The landmark of this binding site was a phenylalanine set in a β-strand, with several acidic residues close by. It belongs to the ferredoxin subunit of a non-heme iron oxygenase from a Betaproteobacteria bacterium, a type of protein that passes electrons to its oxygenase partner.

Target sequence: MNETLLTICRTDEVPVGGVIKAETNGLVVAVFNLGGRFFVTDDHCTHGPGSLSEGFVDGDEIECDFHNGRFHIPTGAVAGPPCTIPLPTYAVKIIEDQVCIDPTPRIVA

Starting binder, a nanobody (VHH): QVQLVESGGGLVQAGGSLRLSCAASGSIESVKRAGWYRQAPGKQRELVAAIWRRGRILYADSVKGRFTLSRDNAKNTVYLQMNSLKPEDTAVYYCNVLDGRPYWGQGTQVTVSS

This is the structural model for those sequences.
Amino acid sequence: MNETLLTICRTDEVPVGGVIKAETNGLVVAVFNLGGRFFVTDDHCTHGPGSLSEGFVDGDEIECDFHNGRFHIPTGAVAGPPCTIPLPTYAVKIIEDQVCIDPTPRIVA
Amino acid sequence: QVQLVESGGGLVQAGGSLRLSCAASGSIESVKRAGWYRQAPGKQRELVAAIWRRGRILYADSVKGRFTLSRDNAKNTVYLQMNSLKPEDTAVYYCNVLDGRPYWGQGTQVTVSS
Repeated sequence: MNETLLTICRTDEVPVGGVIKAETNGLVVAVFNLGGRFFVTDDHCTHGPGSLSEGFVDGDEIECDFHNGRFHIPTGAVAGPPCTIPLPTYAVKIIEDQVCIDPTPRIVA
Repeated sequence: QVQLVESGGGLVQAGGSLRLSCAASGSIESVKRAGWYRQAPGKQRELVAAIWRRGRILYADSVKGRFTLSRDNAKNTVYLQMNSLKPEDTAVYYCNVLDGRPYWGQGTQVTVSS
């Protein structure tokens, strides 16, 4: 049985260079538009109570607003302290004007 | 709850300057993010410049070195100084404040003629 993709938001809700918070089916995610390419991660920082959609986007990295830990947005890899646990990401498929994800989280080693 | 009023848009020749202002109805000192986005006809809305609560500023690559974002917490106002304007900067410019949720202004037109 193929998993059903989860529709998160419309593409036009996420400005280029921006990030928004989205919530559906119990997932709370951050949706990034980096130069027209969309990436989706958990919104909750793995180090503390920070929200990544409220953080600082710097190129391909997101800095959490709470303790300034950094992650690589496309992969979730830790990019800077104090974070030590990779950020879950979700595979994205754009269907027409919708950002859709495979809700199975990807976690790099 | 937060109302945003943009001003300062208009028609300007290439190479000219404009200063956009965004006056907020409430305090902007503690907001998570404040800044400017723009949308040209037929294009996606894009981030131009934003300032985070701790004062860090991000500029889109297309405007770095030409645009300067600032804020005046006493006046609850965010400014975008736009220098060396190009026809490609023609767009509606929107003020945005993130404070629990995003708030948007109505937009102000900037038109840069060649």

That phenylalanine was F56. In the starting model, the binder's W52, R56 and L58, all in CDR2, packed against it. R56 also formed a salt bridge with target E63, although target R70, of like charge, lay close. From CDR1, binder K32 paired with target E54 and D65, and R33 hydrogen-bonded to the backbone of S53. L98 in CDR3 rested on E54. Framework residues Y37, Q44, R45 and L47 covered the target's P15 to G17 stretch, partly through backbone hydrogen bonds to V16.

Every structure and binding outcome here was computed; nothing was measured. Each mutant was compared with the template, the best design so far, and replaced it only if predicted to bind better.

## Mutant 1: I57K/L98S

Relative to the template, I57K/L98S was predicted to weaken the association with the target. I57, in CDR2, had made only marginal contact with F56, while L98 had rested on E54. The mutant's modelled placement was too uncertain to read new contacts. Serine is smaller and less greasy than leucine, which may have cost packing, but the pair could not be separated. The template stayed.

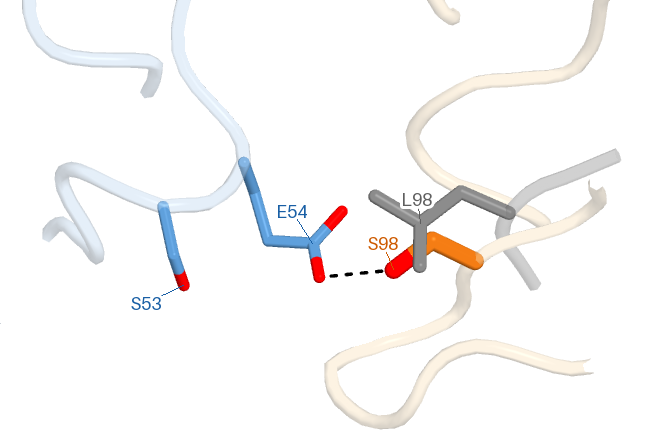
Close-up of the L98S replacement, with the old side chain in gray, the new one in orange and target residues S53 and E54 in blue. Dashes in these pictures mark polar contacts in a single prediction; the text goes by what most predictions agree on, which may be fewer bonds.

## Mutant 2: I57Y

I57Y, applied to this binder, gave a predicted binder about equivalent to the template. Y57 touched F56 as marginally as I57 had. Neighboring R54 gained packing on target F66 and a hydrogen bond to its backbone, yet no clear predicted benefit followed. Position 57 probably sat too far out for the added ring to matter much. The template was kept.

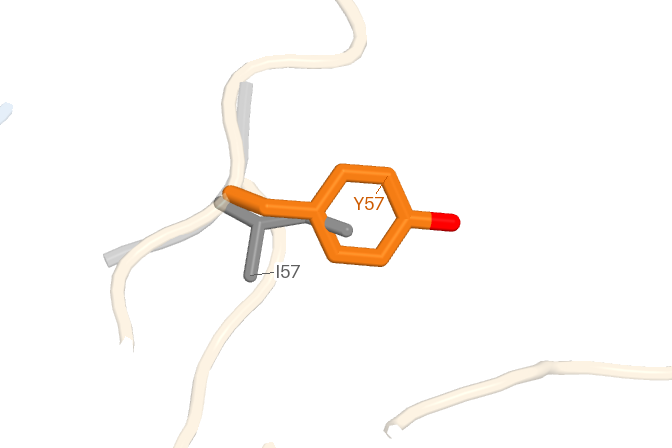
Close-up of the I57Y replacement, with no target residue near enough to be drawn.

## Mutant 3: K32H/R33Y

Grafting K32H/R33Y onto the template was predicted to loosen its grip on the target greatly. K32 had paired with E54 and D65, and R33 had bonded to the backbone of S53. No dependable pose emerged for the mutant. Histidine is mostly neutral and tyrosine is uncharged, so the likely cost was positive charge facing an acidic area. The template did not change.

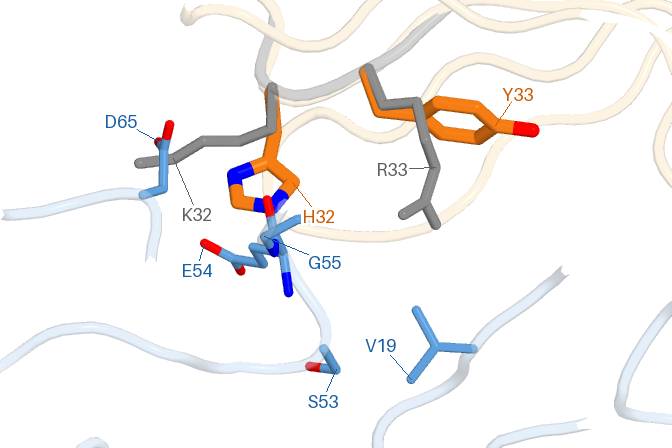
Close-up of K32H/R33Y laid onto the earlier design's pose, with target residues V19, S53, E54, G55 and D65.

## Mutant 4: L58F

With L58F, the predicted affinity of the binder for the target fell sharply. L58, in CDR2, had packed on F56. Phenylalanine is also hydrophobic, so lost greasiness could not be the explanation; its larger ring may have fitted poorly. The model gave no trustworthy placement with which to check this. The template remained as it was.

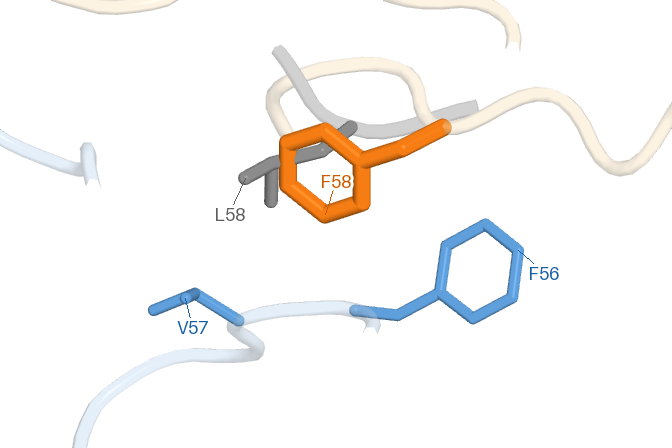
Close-up of the L58F replacement beside target residues F56 and V57.

## Mutant 5: D99P

Relative to the template, D99P was predicted to strengthen the association with the target. D99, in CDR3, had no steady contact with the target, and neither did P99, so the contacts did not explain the gain. Proline restricts the backbone, and a steadier loop is one possible reason. This mutant became the new template.

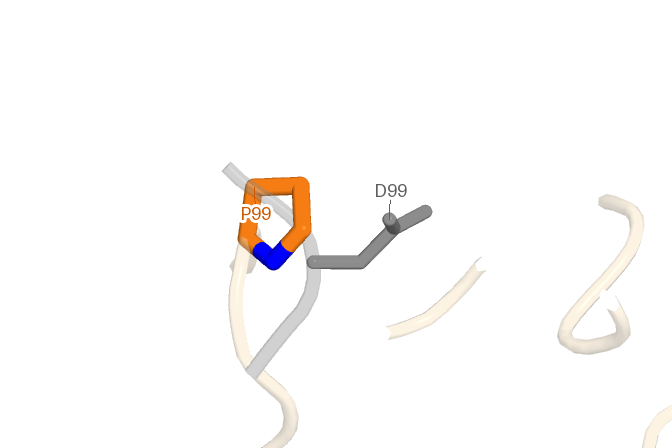
Close-up of the D99P replacement, with no target residue near enough to be drawn.

## Mutant 6: W52M/R56M

W52M/R56M, applied to the D99P template, gave a much looser predicted binder. W52 had packed on G55 and F56 and hydrogen-bonded to the backbone of E54 and G55; R56 had packed on F56 and paired with E63. Methionine offers neither an aromatic ring nor a charge, which may explain the loss. The pose was unreliable, and the two replacements' shares stayed unknown. D99P remained the template.

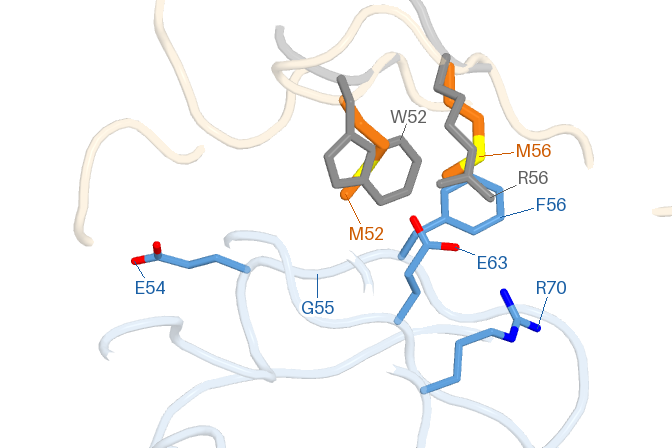
Close-up of W52M/R56M laid onto the earlier design's pose, with target residues E54, G55, F56, E63 and R70.

## Mutant 7: R33S/R54Y

Grafting R33S/R54Y onto the template was predicted to loosen its grip on the target greatly. R33 had held the backbone of S53, whereas R54, in CDR2, had only grazed D65 and N68. Serine is short and neutral, so it probably could not stand in for arginine's long, charged side chain. No firm pose was available, and R54Y may have contributed. The template was retained.

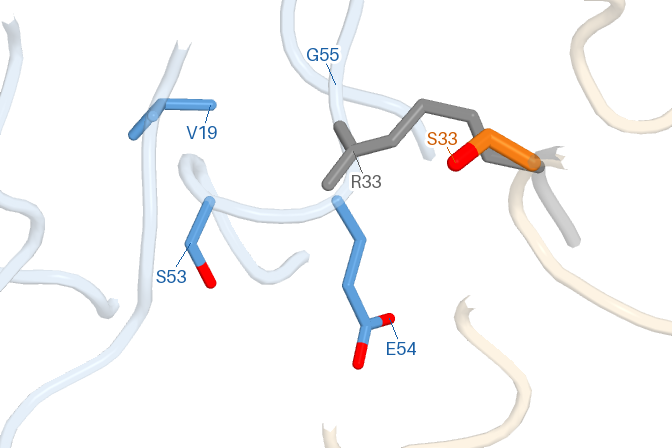
Close-up of the R33S replacement laid onto the earlier design's pose, with target residues V19, S53, E54 and G55.

## Mutant 8: R56D

With R56D, the predicted affinity of the binder for the target fell sharply. This was a single replacement, so the loss belonged to position 56. R56 had paired with E63 and packed on F56. Aspartate reverses the charge and would be expected to repel E63; any attraction to nearby R70 evidently did not compensate in the prediction. The modelled pose was not dependable. The template held.

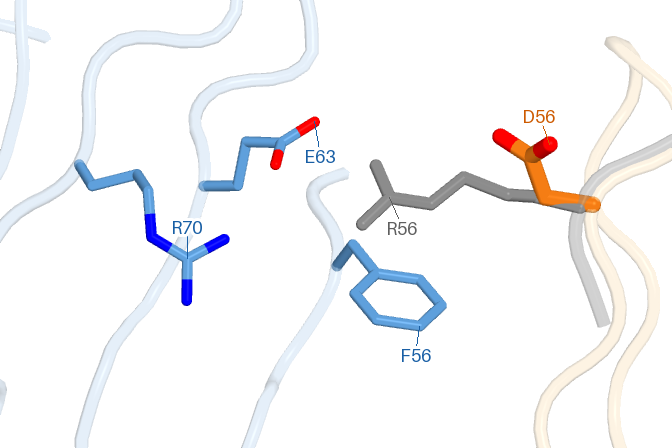
Close-up of the R56D replacement laid onto the earlier design's pose, with target residues F56, E63 and R70.

## Mutant 9: L58I/L98I

Relative to the template, L58I/L98I was predicted to weaken the association with the target greatly. L58 had packed on F56 and L98 on E54. Isoleucine is as greasy as leucine but differently branched, so side-chain shape may have mattered at one or both positions. The model could not place the mutant confidently. The template was unchanged.

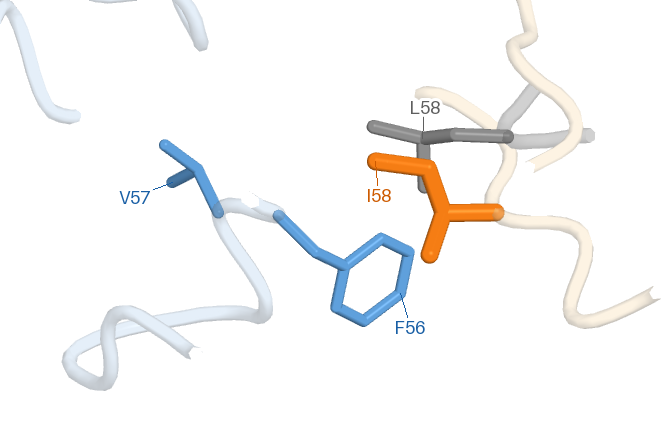
Close-up of the L58I replacement beside target residues F56 and V57.

## Mutant 10: K32L/R54P

K32L/R54P, applied to this binder, gave a much looser predicted binder of the target. In the current template, K32 packed on E54 and formed a salt bridge with it; R54 only brushed D65 and N68. Leucine cannot supply the charge for that bridge, a likely part of the loss, though R54P was not tested apart. The new contacts could not be resolved. The template stayed in place.

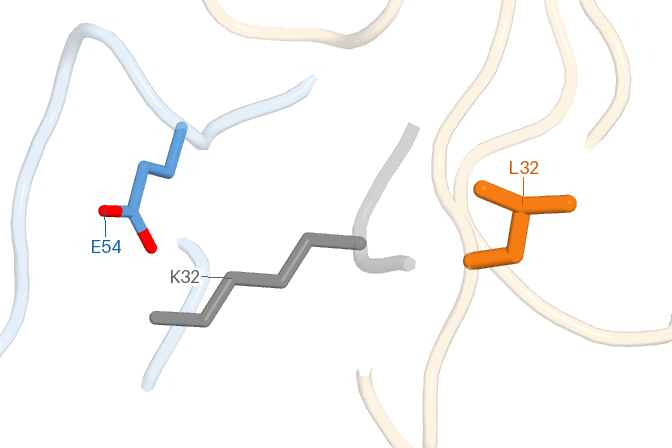
Close-up of the K32L replacement beside target residue E54.

## Mutant 11: R33E/L98Y

Grafting R33E/L98Y onto the template was predicted to loosen its grip on the target greatly. R33 had bonded to the backbone of S53, and L98 had packed on E54. Glutamate puts a negative charge near acidic E54, where repulsion is plausible. The larger, more polar Y98 may also have hurt, and no reliable pose separated the two. The template was not replaced.

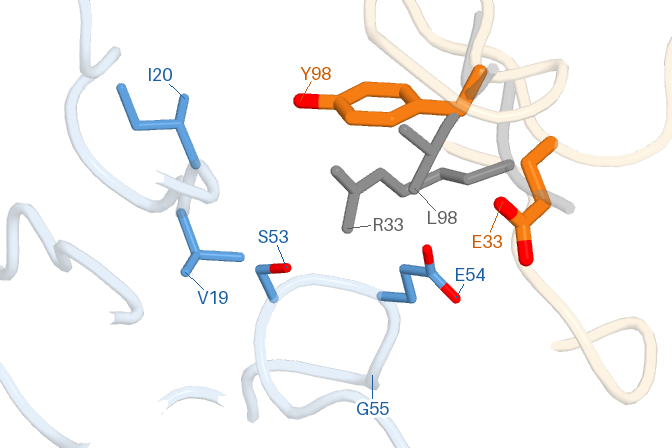
Close-up of R33E/L98Y laid onto the earlier design's pose, with target residues V19, I20, S53, E54 and G55.

## Mutant 12: R56W

With R56W, the predicted affinity of the binder for the target fell sharply. Tryptophan could in principle stack on F56, but it cannot form R56's salt bridge with E63. Since R56D had also failed in prediction, the missing positive charge was a reasonable common cause. Where W56 would sit remained unclear. The template carried on.

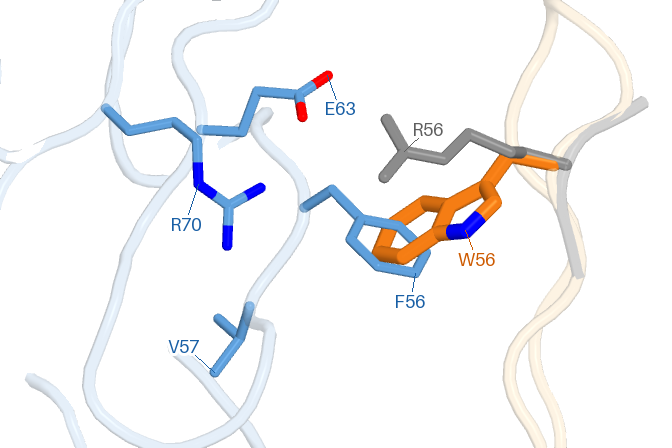
Close-up of the R56W replacement laid onto the earlier design's pose, with target residues F56, V57, E63 and R70.

## Mutant 13: K32N/R33L

Relative to the template, K32N/R33L was predicted to weaken the association with the target greatly. K32's salt bridge with E54 and R33's hydrogen bond to the backbone of S53 were both at stake. Asparagine is polar but neutral, and leucine is greasy; the pair removed two positive charges from CDR1, the probable problem. The computed pose was uncertain. The template was kept.

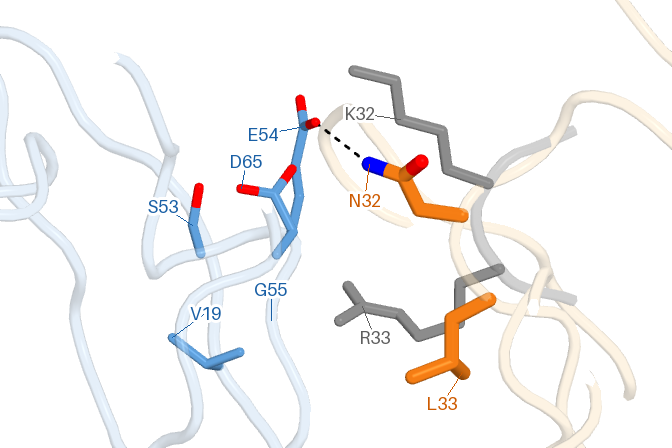
Close-up of K32N/R33L with target residues V19, S53, E54, G55 and D65.

## Mutant 14: K32I/L58Y

K32I/L58Y, applied to this binder, gave a much looser predicted binder of the target. Isoleucine could not keep K32's charge pairing with E54, and Y58 put a bulkier, more polar group where L58 had met F56. Either change could plausibly have hurt; with no clear pose, neither could be singled out. D99P was still the template.

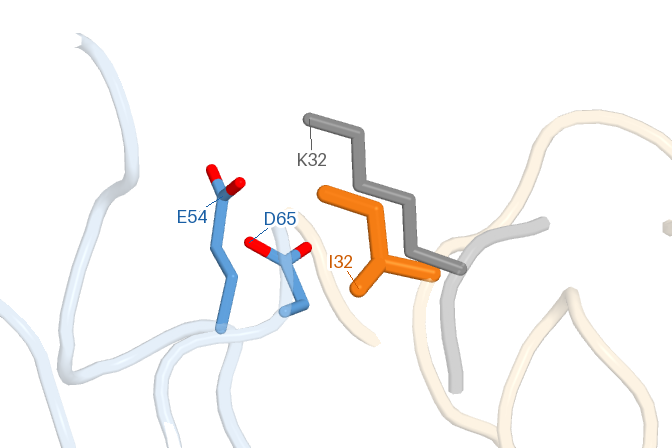
Close-up of the K32I replacement beside target residues E54 and D65.

## Mutant 15: R101S/P102Q

Grafting R101S/P102Q onto the template was predicted to improve its grip on the target greatly. Neither CDR3 position had a steady target contact before or after. Elsewhere, R54 gained a hydrogen bond to the backbone of D65, but that alone did not clearly account for so large a gain. The two replacements were not separated. This mutant, which also carried D99P, became the template.

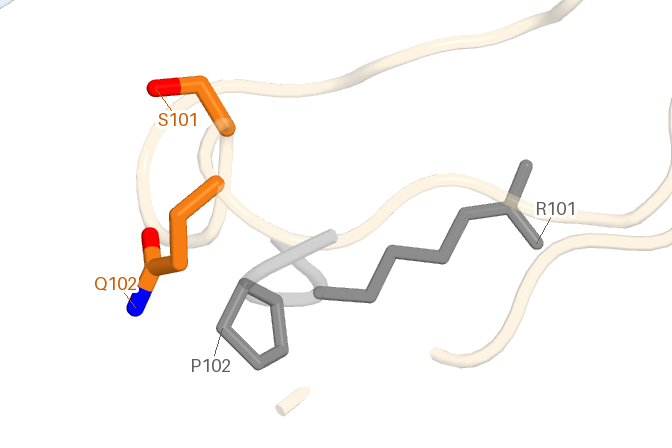
Close-up of R101S/P102Q with the old binder laid onto the new pose and no target residue near enough to be drawn.

## Mutant 16: W52A

With W52A, the predicted affinity of the binder for the target fell sharply. A52 still packed on F56, but W52's packing on G55 and its hydrogen bonds to the backbone of E54 and G55 were gone. R33 picked up a hydrogen bond to the backbone of G55, evidently too little to compensate. Alanine's small size probably left much of the surface uncovered. The template stood.

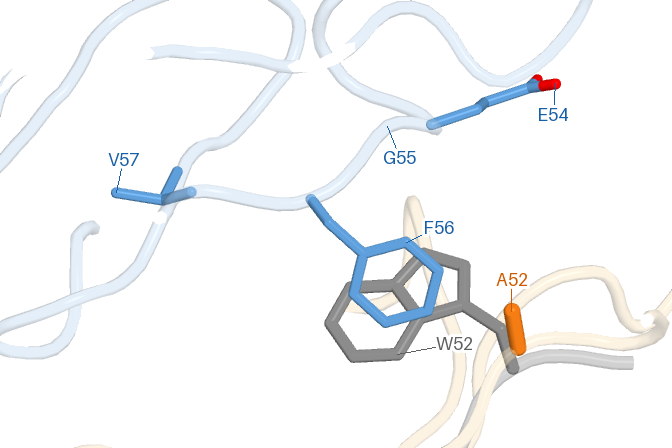
Close-up of the W52A replacement with target residues E54, G55, F56 and V57.

## Mutant 17: L58F

Relative to the new template, L58F was predicted to weaken the association with the target, less severely than on the starting design. This time the pose was readable, and F58 still packed on F56. Contact was therefore not enough; the bulkier ring probably suited the space less well than leucine. The template was unchanged.

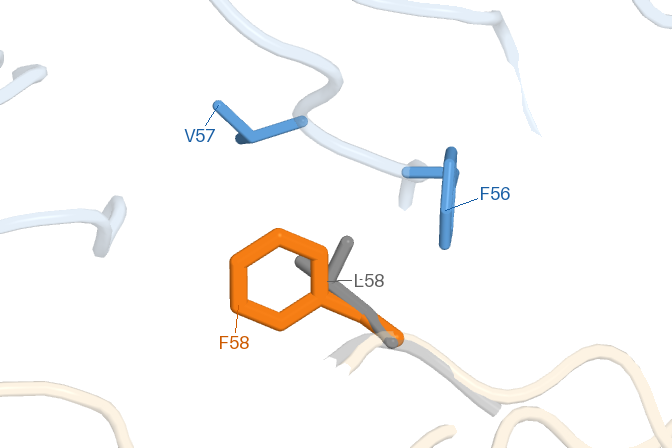
Close-up of the L58F replacement on the later template, with target residues F56 and V57.

## Mutant 18: L58I/L98Q

L58I/L98Q, applied to this binder, gave a much looser predicted binder of the target. I58 kept its packing on F56, but Q98 only skimmed S53 and E54, where L98 had packed on E54. K32 bridged to D65 and R33 bonded to the backbone of G55, without rescuing the prediction. Polar glutamine may have suited the spot poorly, though L58I could have contributed.

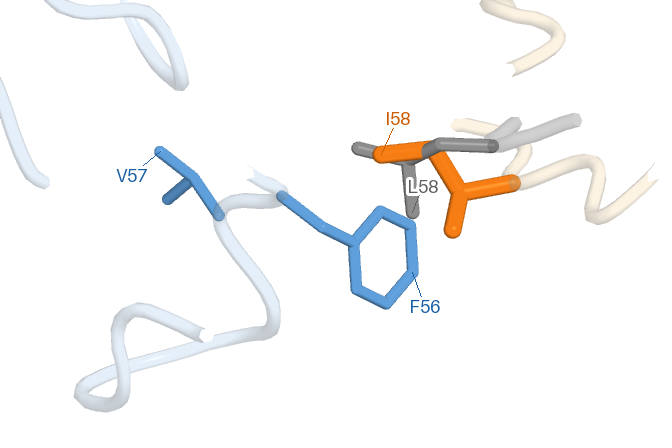
Close-up of the L58I replacement with target residues F56 and V57.

## What this target wants

The best design overall was mutant 15, the starting binder with D99P/R101S/P102Q, predicted to bind far better than the start.

Final binder: QVQLVESGGGLVQAGGSLRLSCAASGSIESVKRAGWYRQAPGKQRELVAAIWRRGRILYADSVKGRFTLSRDNAKNTVYLQMNSLKPEDTAVYYCNVLPGSQYWGQGTQVTVSS

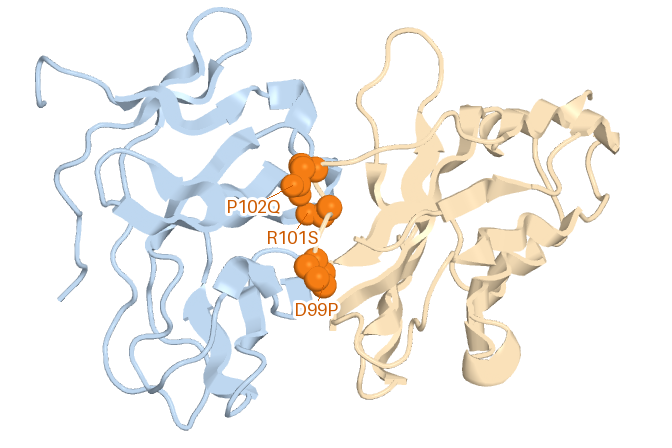
The whole final complex, with the target in pale blue, the binder in pale orange and the side chains changed from the start as orange spheres.

The predictions favor keeping CDR2 closely matched to F56 and its neighbors. Position 52 wants a large aromatic able to hydrogen-bond; W52A alone was very costly. Position 56 wants a positive charge facing E63; aspartate and tryptophan each failed alone. Position 58 favors leucine: phenylalanine lost twice by itself, and isoleucine and tyrosine lost in combinations.

In CDR1, keeping K32 and R33 near S53, E54 and D65 looks wise. Every neutral or acidic replacement there came with a large predicted loss, but always alongside another change, so the individual costs remain uncertain. The same doubt applies to L98, where serine, isoleucine, tyrosine and glutamine all appeared in losing pairs. Position 57 tolerated tyrosine.

The gains came from CDR3 positions without steady target contacts: 99 alone, then 101 and 102 together. The predictions therefore favor preserving the contacting residues and exploring the loop around them, while avoiding lost positive charge near the acidic residues and altered bulk against F56.